# Substitutions in a minibinder against a universal stress protein

The binder covered a largely hydrophobic stretch of helix and loop, bordered by charged and polar side chains, on a universal stress protein from Pseudomonadota. All structures here were computer models, and all binding effects were predicted from them rather than measured.

Target sequence: MTKSILCAVDVQQVDDTKVLETADKLARLDGAQLDVITVVPSAGINLVASYFDENFQGQMVAETQKKLVEKVSSVLGAERNSEIRHLVATGSIYEEILEVAKKTGADLIVIGAHQPHLSEFLLGPNAARVVRHSKCSVYVVRN

Starting binder, 63 residues: SFGIYMAYLASKQELKDKGVDENYYILLEFILKFMIKQGKSLKLAEKIFSIYVKEAIKDNAEQ

Computed backbone of the complex, before any changes:
Amino acid sequence: MTKSILCAVDVQQVDDTKVLETADKLARLDGAQLDVITVVPSAGINLVASYFDENFQGQMVAETQKKLVEKVSSVLGAERNSEIRHLVATGSIYEEILEVAKKTGADLIVIGAHQPHLSEFLLGPNAARVVRHSKCSVYVVRN
Amino acid sequence: SFGIYMAYLASKQELKDKGVDENYYILLEFILKFMIKQGKSLKLAEKIFSIYVKEAIKDNAEQ
């Protein structure tokens, strides 16, 4: 019986509604807690942050979380969205997904299969690494 | 300003052409917002976008 699901999304991705809807359906089947995460890759963040004030990273995280909340609300509706935890992490995309899954006690990770611009039914490198390294089940959503 | 936004679009297109993960666009968009909010010059904005684009492409390739 699934108790906790971690769904990974990209706030910039227009076509990830199926990932969210799939995670929500799976969560509702068992009454599981649904957590939604977006990872901001940390490459270059320290280099560019030196050109801005000390609030740069904090404001980026806060704005990203606001966008994540808005995206989940637009897909799943405001009432359902109020029951969902919205998480933002910075770091390596796949490593942060795995670390947050550990911290939340997720027993299922839901992710999309593709990177933008892949021309085939290939598994994107972050999805592949999550599948390879996850200790819990991973549900890969395809188009 | 318009010039900074055009530099942002060029940087975003370079990331798209390299096929980087869309999560890398999050920070790029935020860099744009901070440049405009803080009134950075176009020349500085182009430098900062270039720094980020190079790091993002490198990091994506190393994944």

The binder's second helix ran from target Asp10 past Phe56 to Phe52, while its third helix lay along target Leu47, Val48 and Tyr51. Each candidate was made from, and compared with, the best design so far, called the template.

## M35I

Binder Met35, in the second helix, rested against target Phe52. The predicted result of M35I was no real effect on binding. Isoleucine reached the same ring, so a shorter, branched hydrophobic side chain apparently served equally well. The template stayed unchanged.

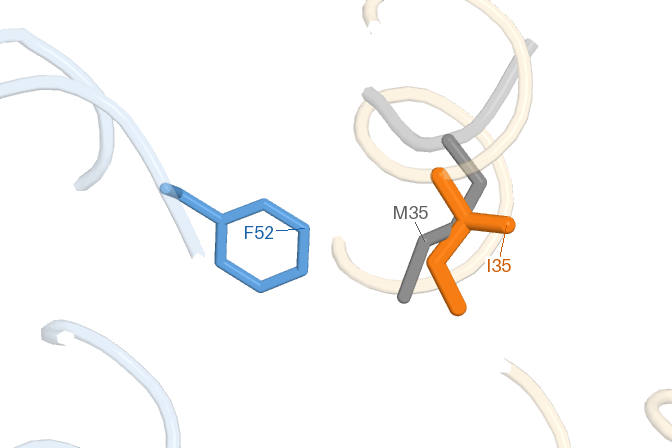
M35I beside target Phe52, with the old side chain gray, the new one orange and the target blue. These views use one predicted model apiece and draw its polar contacts as dashes; the discussion ignores those that don't recur across predictions.

## E55D

In the third helix, binder Glu55 lay against target Gly44 and Leu47. The sequence containing E55D was predicted to bind more loosely and was set aside. Aspartate kept both contacts and added a hydrogen bond to the Gly44 backbone, but binder Ile31 left target Val48. The shorter side chain may have gained its bond at the expense of packing elsewhere.

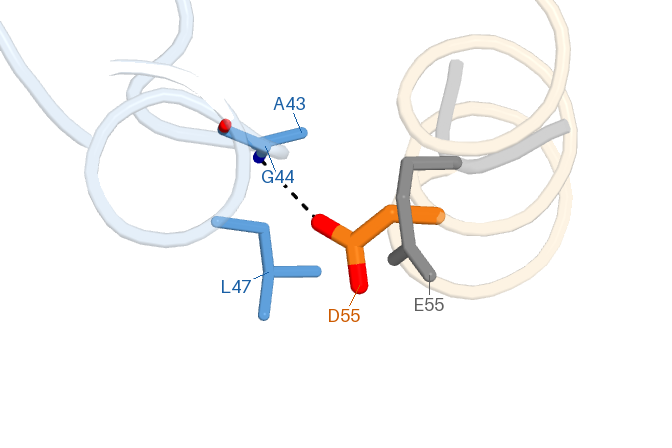
E55D with target Ala43, Gly44 and Leu47.

## Q63W

The binder's terminal residue, Gln63, hydrogen-bonded through its backbone to target Arg129. In this binder, Q63W did not appreciably alter predicted binding and was not kept. Tryptophan found no stable partner, while the backbone of binder Asn60 took up Arg129, suggesting an adaptable tail.

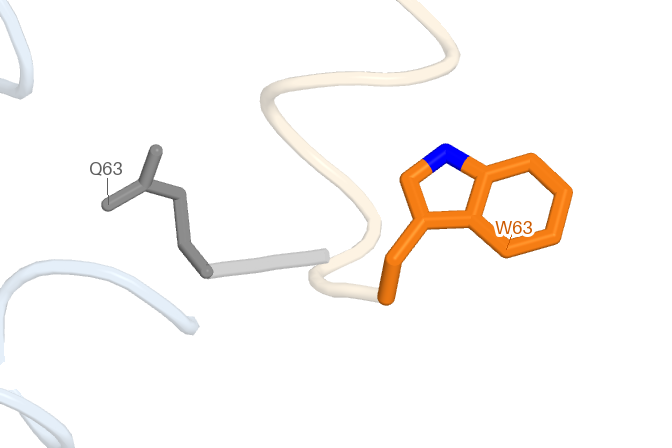
Q63W, with the old binder superimposed on the new pose.

## K16N

Binder Lys16, in the first helix, only grazed target His117. The computed effect of K16N on binding was neutral, and lysine stayed. Asparagine hydrogen-bonded to His117, but such a peripheral bond may do little more than replace one with water.

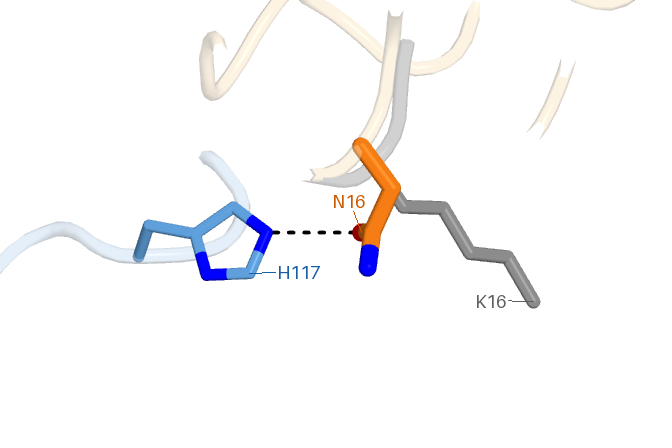
K16N beside target His117.

## F30M

Midway along the second helix, binder Phe30 sat against target Phe56, Met60 and Glu63. For F30M, the prediction was essentially no change in binding. Methionine retained those neighbours and also reached target Gln59, suggesting that hydrophobic bulk mattered more than an aromatic ring. The template kept phenylalanine.

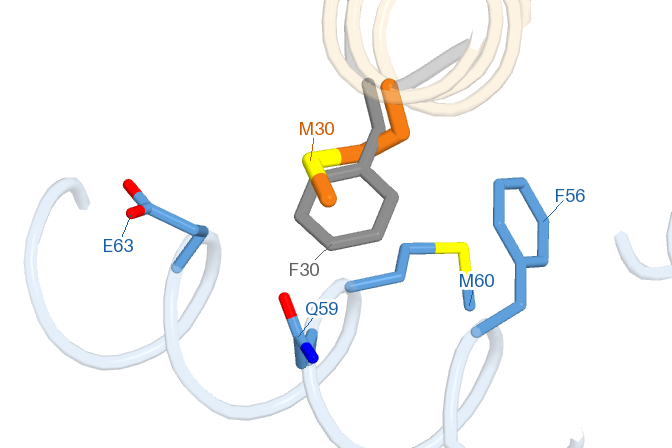
F30M among target Phe56, Gln59, Met60 and Glu63.

## I48V and Y52F

In the third helix, binder Ile48 contacted target Val48 and Tyr51, while binder Tyr52 brushed target Ala43 and Val48. The sequence containing I48V and Y52F was expected to bind more loosely and was dropped.

Both new residues kept the same partners, although the second helix lost contacts with target Gln12, Val40 and Phe56. Trimming these side chains may have shifted how the helices sat, but neither substitution could be blamed alone.

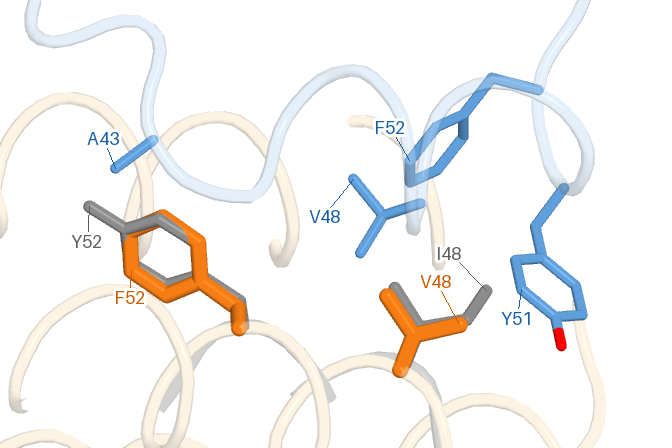
I48V and Y52F with target Ala43, Val48, Tyr51 and Phe52.

## Y52K

Y52K changed only binder Tyr52, with its light touch on target Ala43 and Val48. In this binder, it reduced predicted binding, so tyrosine remained. The candidate could not be placed reliably on the target, leaving no contacts to explain the result. Possibly tyrosine supported the binder's own fold.

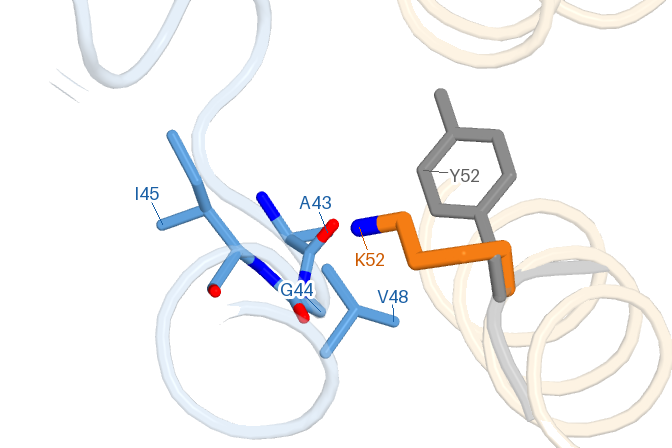
Y52K superimposed on the template's pose, near target Ala43, Gly44, Ile45 and Val48.

## D21M

Binder Asp21, in the loop before the second helix, touched target Ile93, hydrogen-bonded to Asn126 and lay near the similarly charged Asp10. The modelled effect of D21M on binding was neutral, and it was not adopted. Methionine leaned on target Ile93 and Asn126. Relief from repulsion may have balanced the lost hydrogen bond.

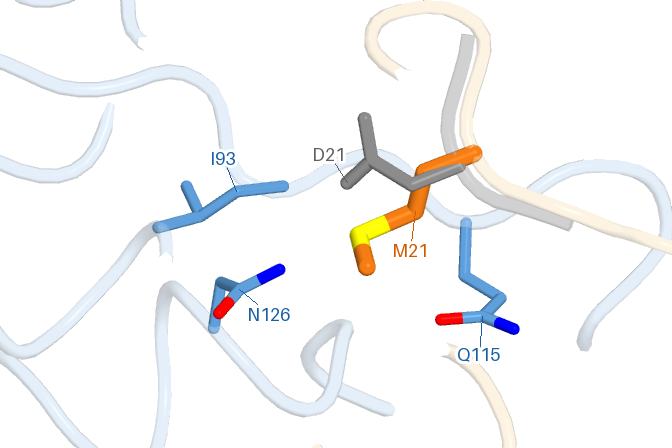
D21M with target Ile93, Gln115 and Asn126.

## G19E

In the same loop, binder Gly19 skimmed target Gln115, Pro116 and His117. The forecast for G19E was no appreciable effect on binding, so glycine stayed. Glutamate settled against His117, but as with K16N, closer contact with this histidine seemed to be worth little.

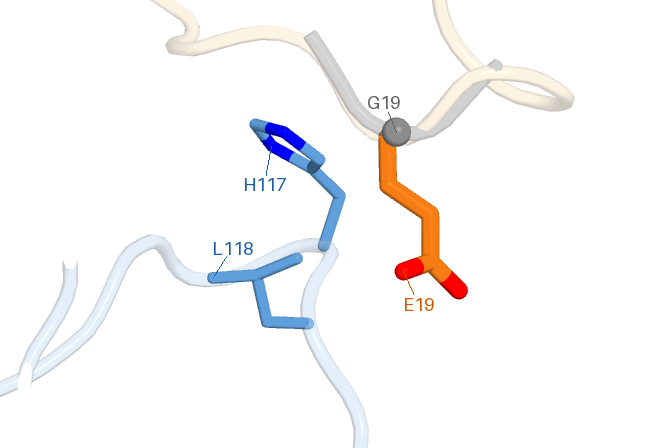
G19E beside target His117 and Leu118.

## Q38R

At the end of the second helix, binder Gln38 rested on target Phe52. The sequence containing Q38R was predicted to bind far more tightly and became the template.

Arginine formed a salt bridge with target Asp53. Nearby, binder Lys47 gained contact with target Tyr51 and binder Ile48 with target Phe52, although binder Lys40 lost its hydrogen bond to the Tyr51 backbone. The likeliest source of the gain was the charge pair, made by a side chain long enough to reach an acid beside the aromatic patch.

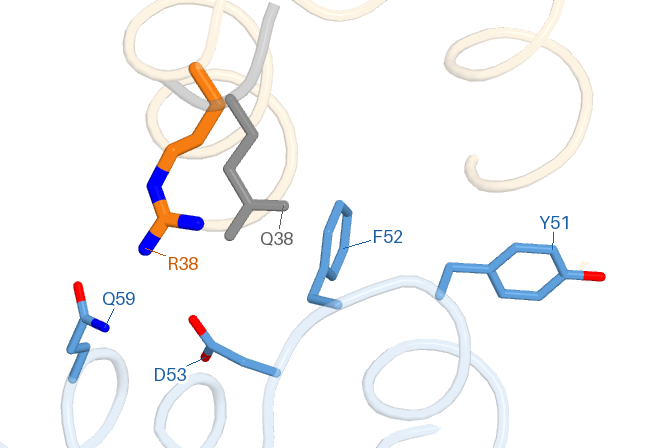
Q38R with target Tyr51, Phe52, Asp53 and Gln59.

## E22N and K47W

Binder Glu22, at the start of the second helix, touched target Gln13 near the negatively charged Asp10. Binder Lys47, in the third helix, lay on target Tyr51. In this binder, E22N with K47W sharply reduced predicted binding, and both were discarded.

Asn22 contacted Asp10 and hydrogen-bonded to Gln13, while Trp47 both touched and hydrogen-bonded to Tyr51. However, binder Asn23 lost its backbone bond to Asp10, and the third helix lost contacts with target Leu47 and Phe52. The bulky tryptophan may have disturbed the fit, though neither substitution was tested alone.

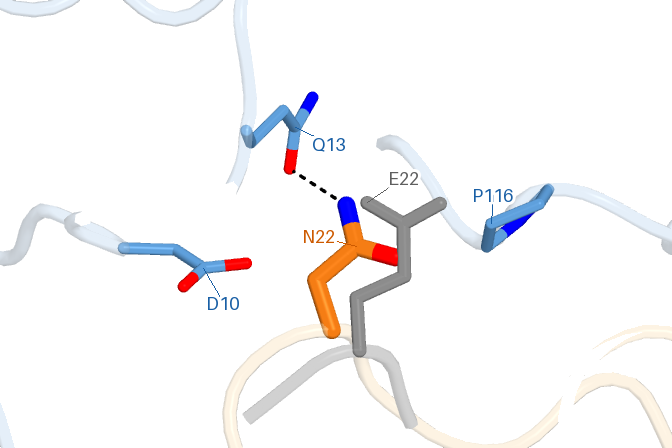
E22N with target Asp10, Gln13 and Pro116.

## E22S

E22S replaced only binder Glu22, the acid beside target Asp10 and Gln13. Its predicted effect on binding was favorable, and it joined Q38R in the template. Serine hydrogen-bonded to Asp10, plausibly turning a repulsion into an attraction. Asparagine had also removed the charge, so that earlier candidate presumably suffered from asparagine's different fit, from K47W, or from both.

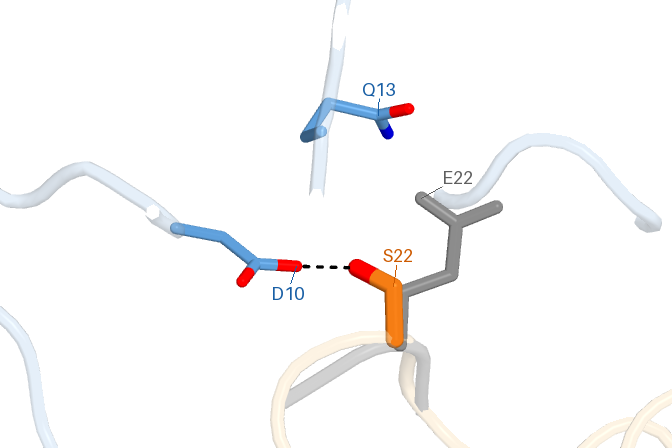
E22S beside target Asp10 and Gln13.

## D59H and Q63L

Binder Asp59, late in the third helix, touched target Ala43, and the backbone of binder Gln63 bonded to target Arg129. The prediction for D59H with Q63L was unfavorable, and neither was retained.

Both contacts survived, and Leu63 added packing against target Tyr94 and Pro125, while binder Lys40 left target Phe52. These changes did not clearly explain the decline.

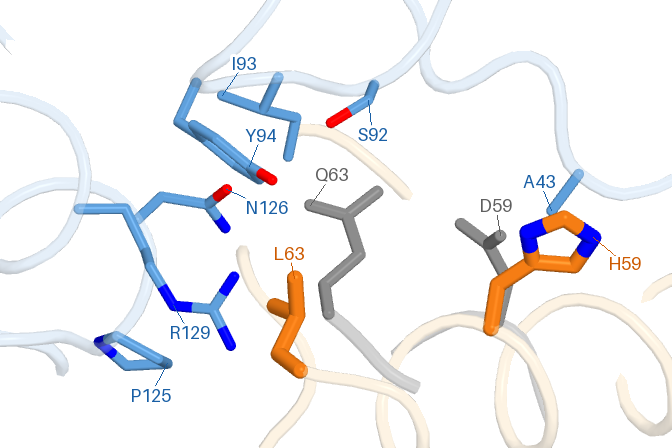
D59H and Q63L with target residues including Ala43, Tyr94, Pro125 and Arg129.

## E29S

In the second helix, binder Glu29 hydrogen-bonded to target Gln12 and formed a salt bridge with target Lys67. The sequence containing E29S was computed to bind more loosely, so glutamate stayed. Serine preserved the hydrogen bond but lost the salt bridge. That charge pair probably outweighed the contacts gained elsewhere, especially with the positive binder Lys33 also near Lys67.

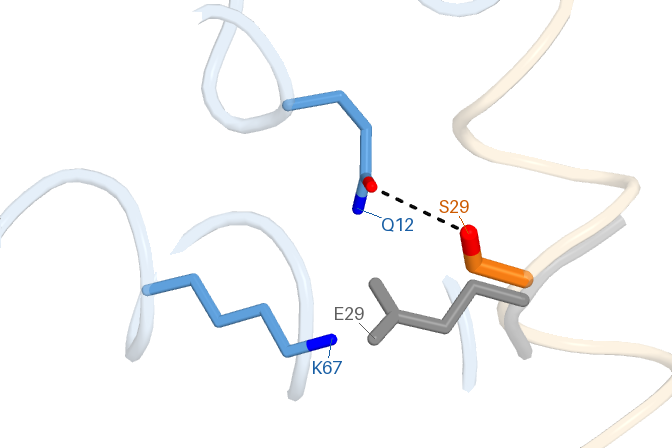
E29S with target Gln12 and Lys67.

## F34Q and M35S

Further along that helix, binder Phe34 lay against target Phe52 and Phe56, and binder Met35 against Phe52. In this binder, F34Q with M35S boosted predicted binding, and both entered the template.

Gln34 kept both aromatic partners, whereas Ser35 scarcely reached Phe52. Binder Lys33 gained a salt bridge with target Glu63, and binder Lys40 regained its bond to the backbone of target Tyr51, although binder Lys47 left that tyrosine. Smaller side chains may have let these polar contacts form. However, the Glu63 bridge had also appeared in candidates that did not improve, and neither substitution could be credited separately.

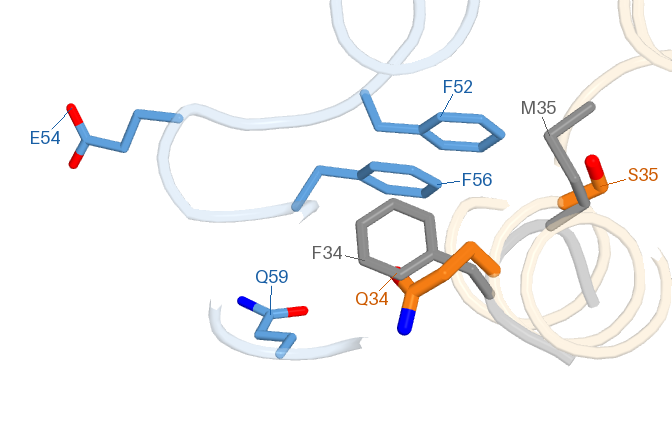
F34Q and M35S with target Phe52, Glu54, Phe56 and Gln59.

## N23D and F30P

Binder Asn23, early in the second helix, nestled among target Asp10, Pro41 and Ile93. It hydrogen-bonded to the backbone of target Val39 and, through its own backbone, to Asp10. Binder Phe30 covered target Phe56, Gln59, Met60 and Glu63. The predicted effect of N23D with F30P on binding was severely detrimental, and the template stood.

Asp23 lost the Val39 bond and the Pro41 contact and put a negative charge beside Asp10. Pro30 reached only Phe56 and Met60, and proline tends to disrupt a helix because it lacks a backbone amide hydrogen. Either substitution, or both, could have caused the loss.

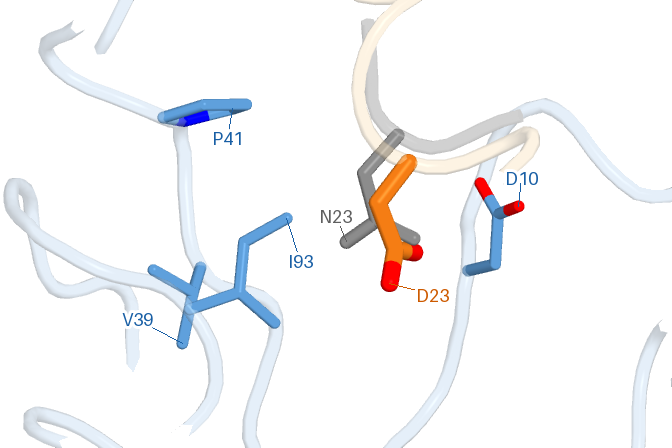
N23D with target Asp10, Val39, Pro41 and Ile93.

## The design with E22S, F34Q, M35S and Q38R

The best design overall carried these four substitutions. Its interface was modelled with confidence, and it was predicted to bind far better than the starting binder.

Final sequence: SFGIYMAYLASKQELKDKGVDSNYYILLEFILKQSIKRGKSLKLAEKIFSIYVKEAIKDNAEQ

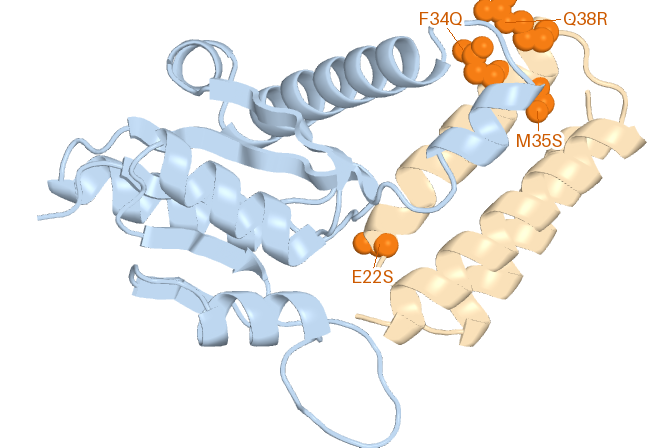
The final complex, with the target pale blue, the binder pale orange and the substituted side chains as orange spheres.

## What the predictions favored for this target

The predictions favored a hydrophobic centre with matched charges around it. Binder Ile26, Leu27, Phe30 and Ile31 supplied central packing from the second helix, and binder Ile48 and Ile51 covered target Leu47, Val48 and Tyr51. Binder position 30 accepted phenylalanine or methionine, while positions 34 and 35 did better as a smaller, polar pair.

At the border, the preferred binder had arginine at position 38 for target Asp53, glutamate at 29 for target Lys67, and a small, neutral hydrogen-bond donor at 22 for target Asp10, with binder Asn23 kept beside it. Extra contacts at target His117 brought no predicted benefit.

The models argued against shortening binder Glu55, removing the charge of Glu29 or replacing Tyr52 with lysine. On evidence from paired substitutions only, they also cautioned against an acid at binder position 23, proline at 30, tryptophan at 47 and trimming Ile48 and Tyr52 together.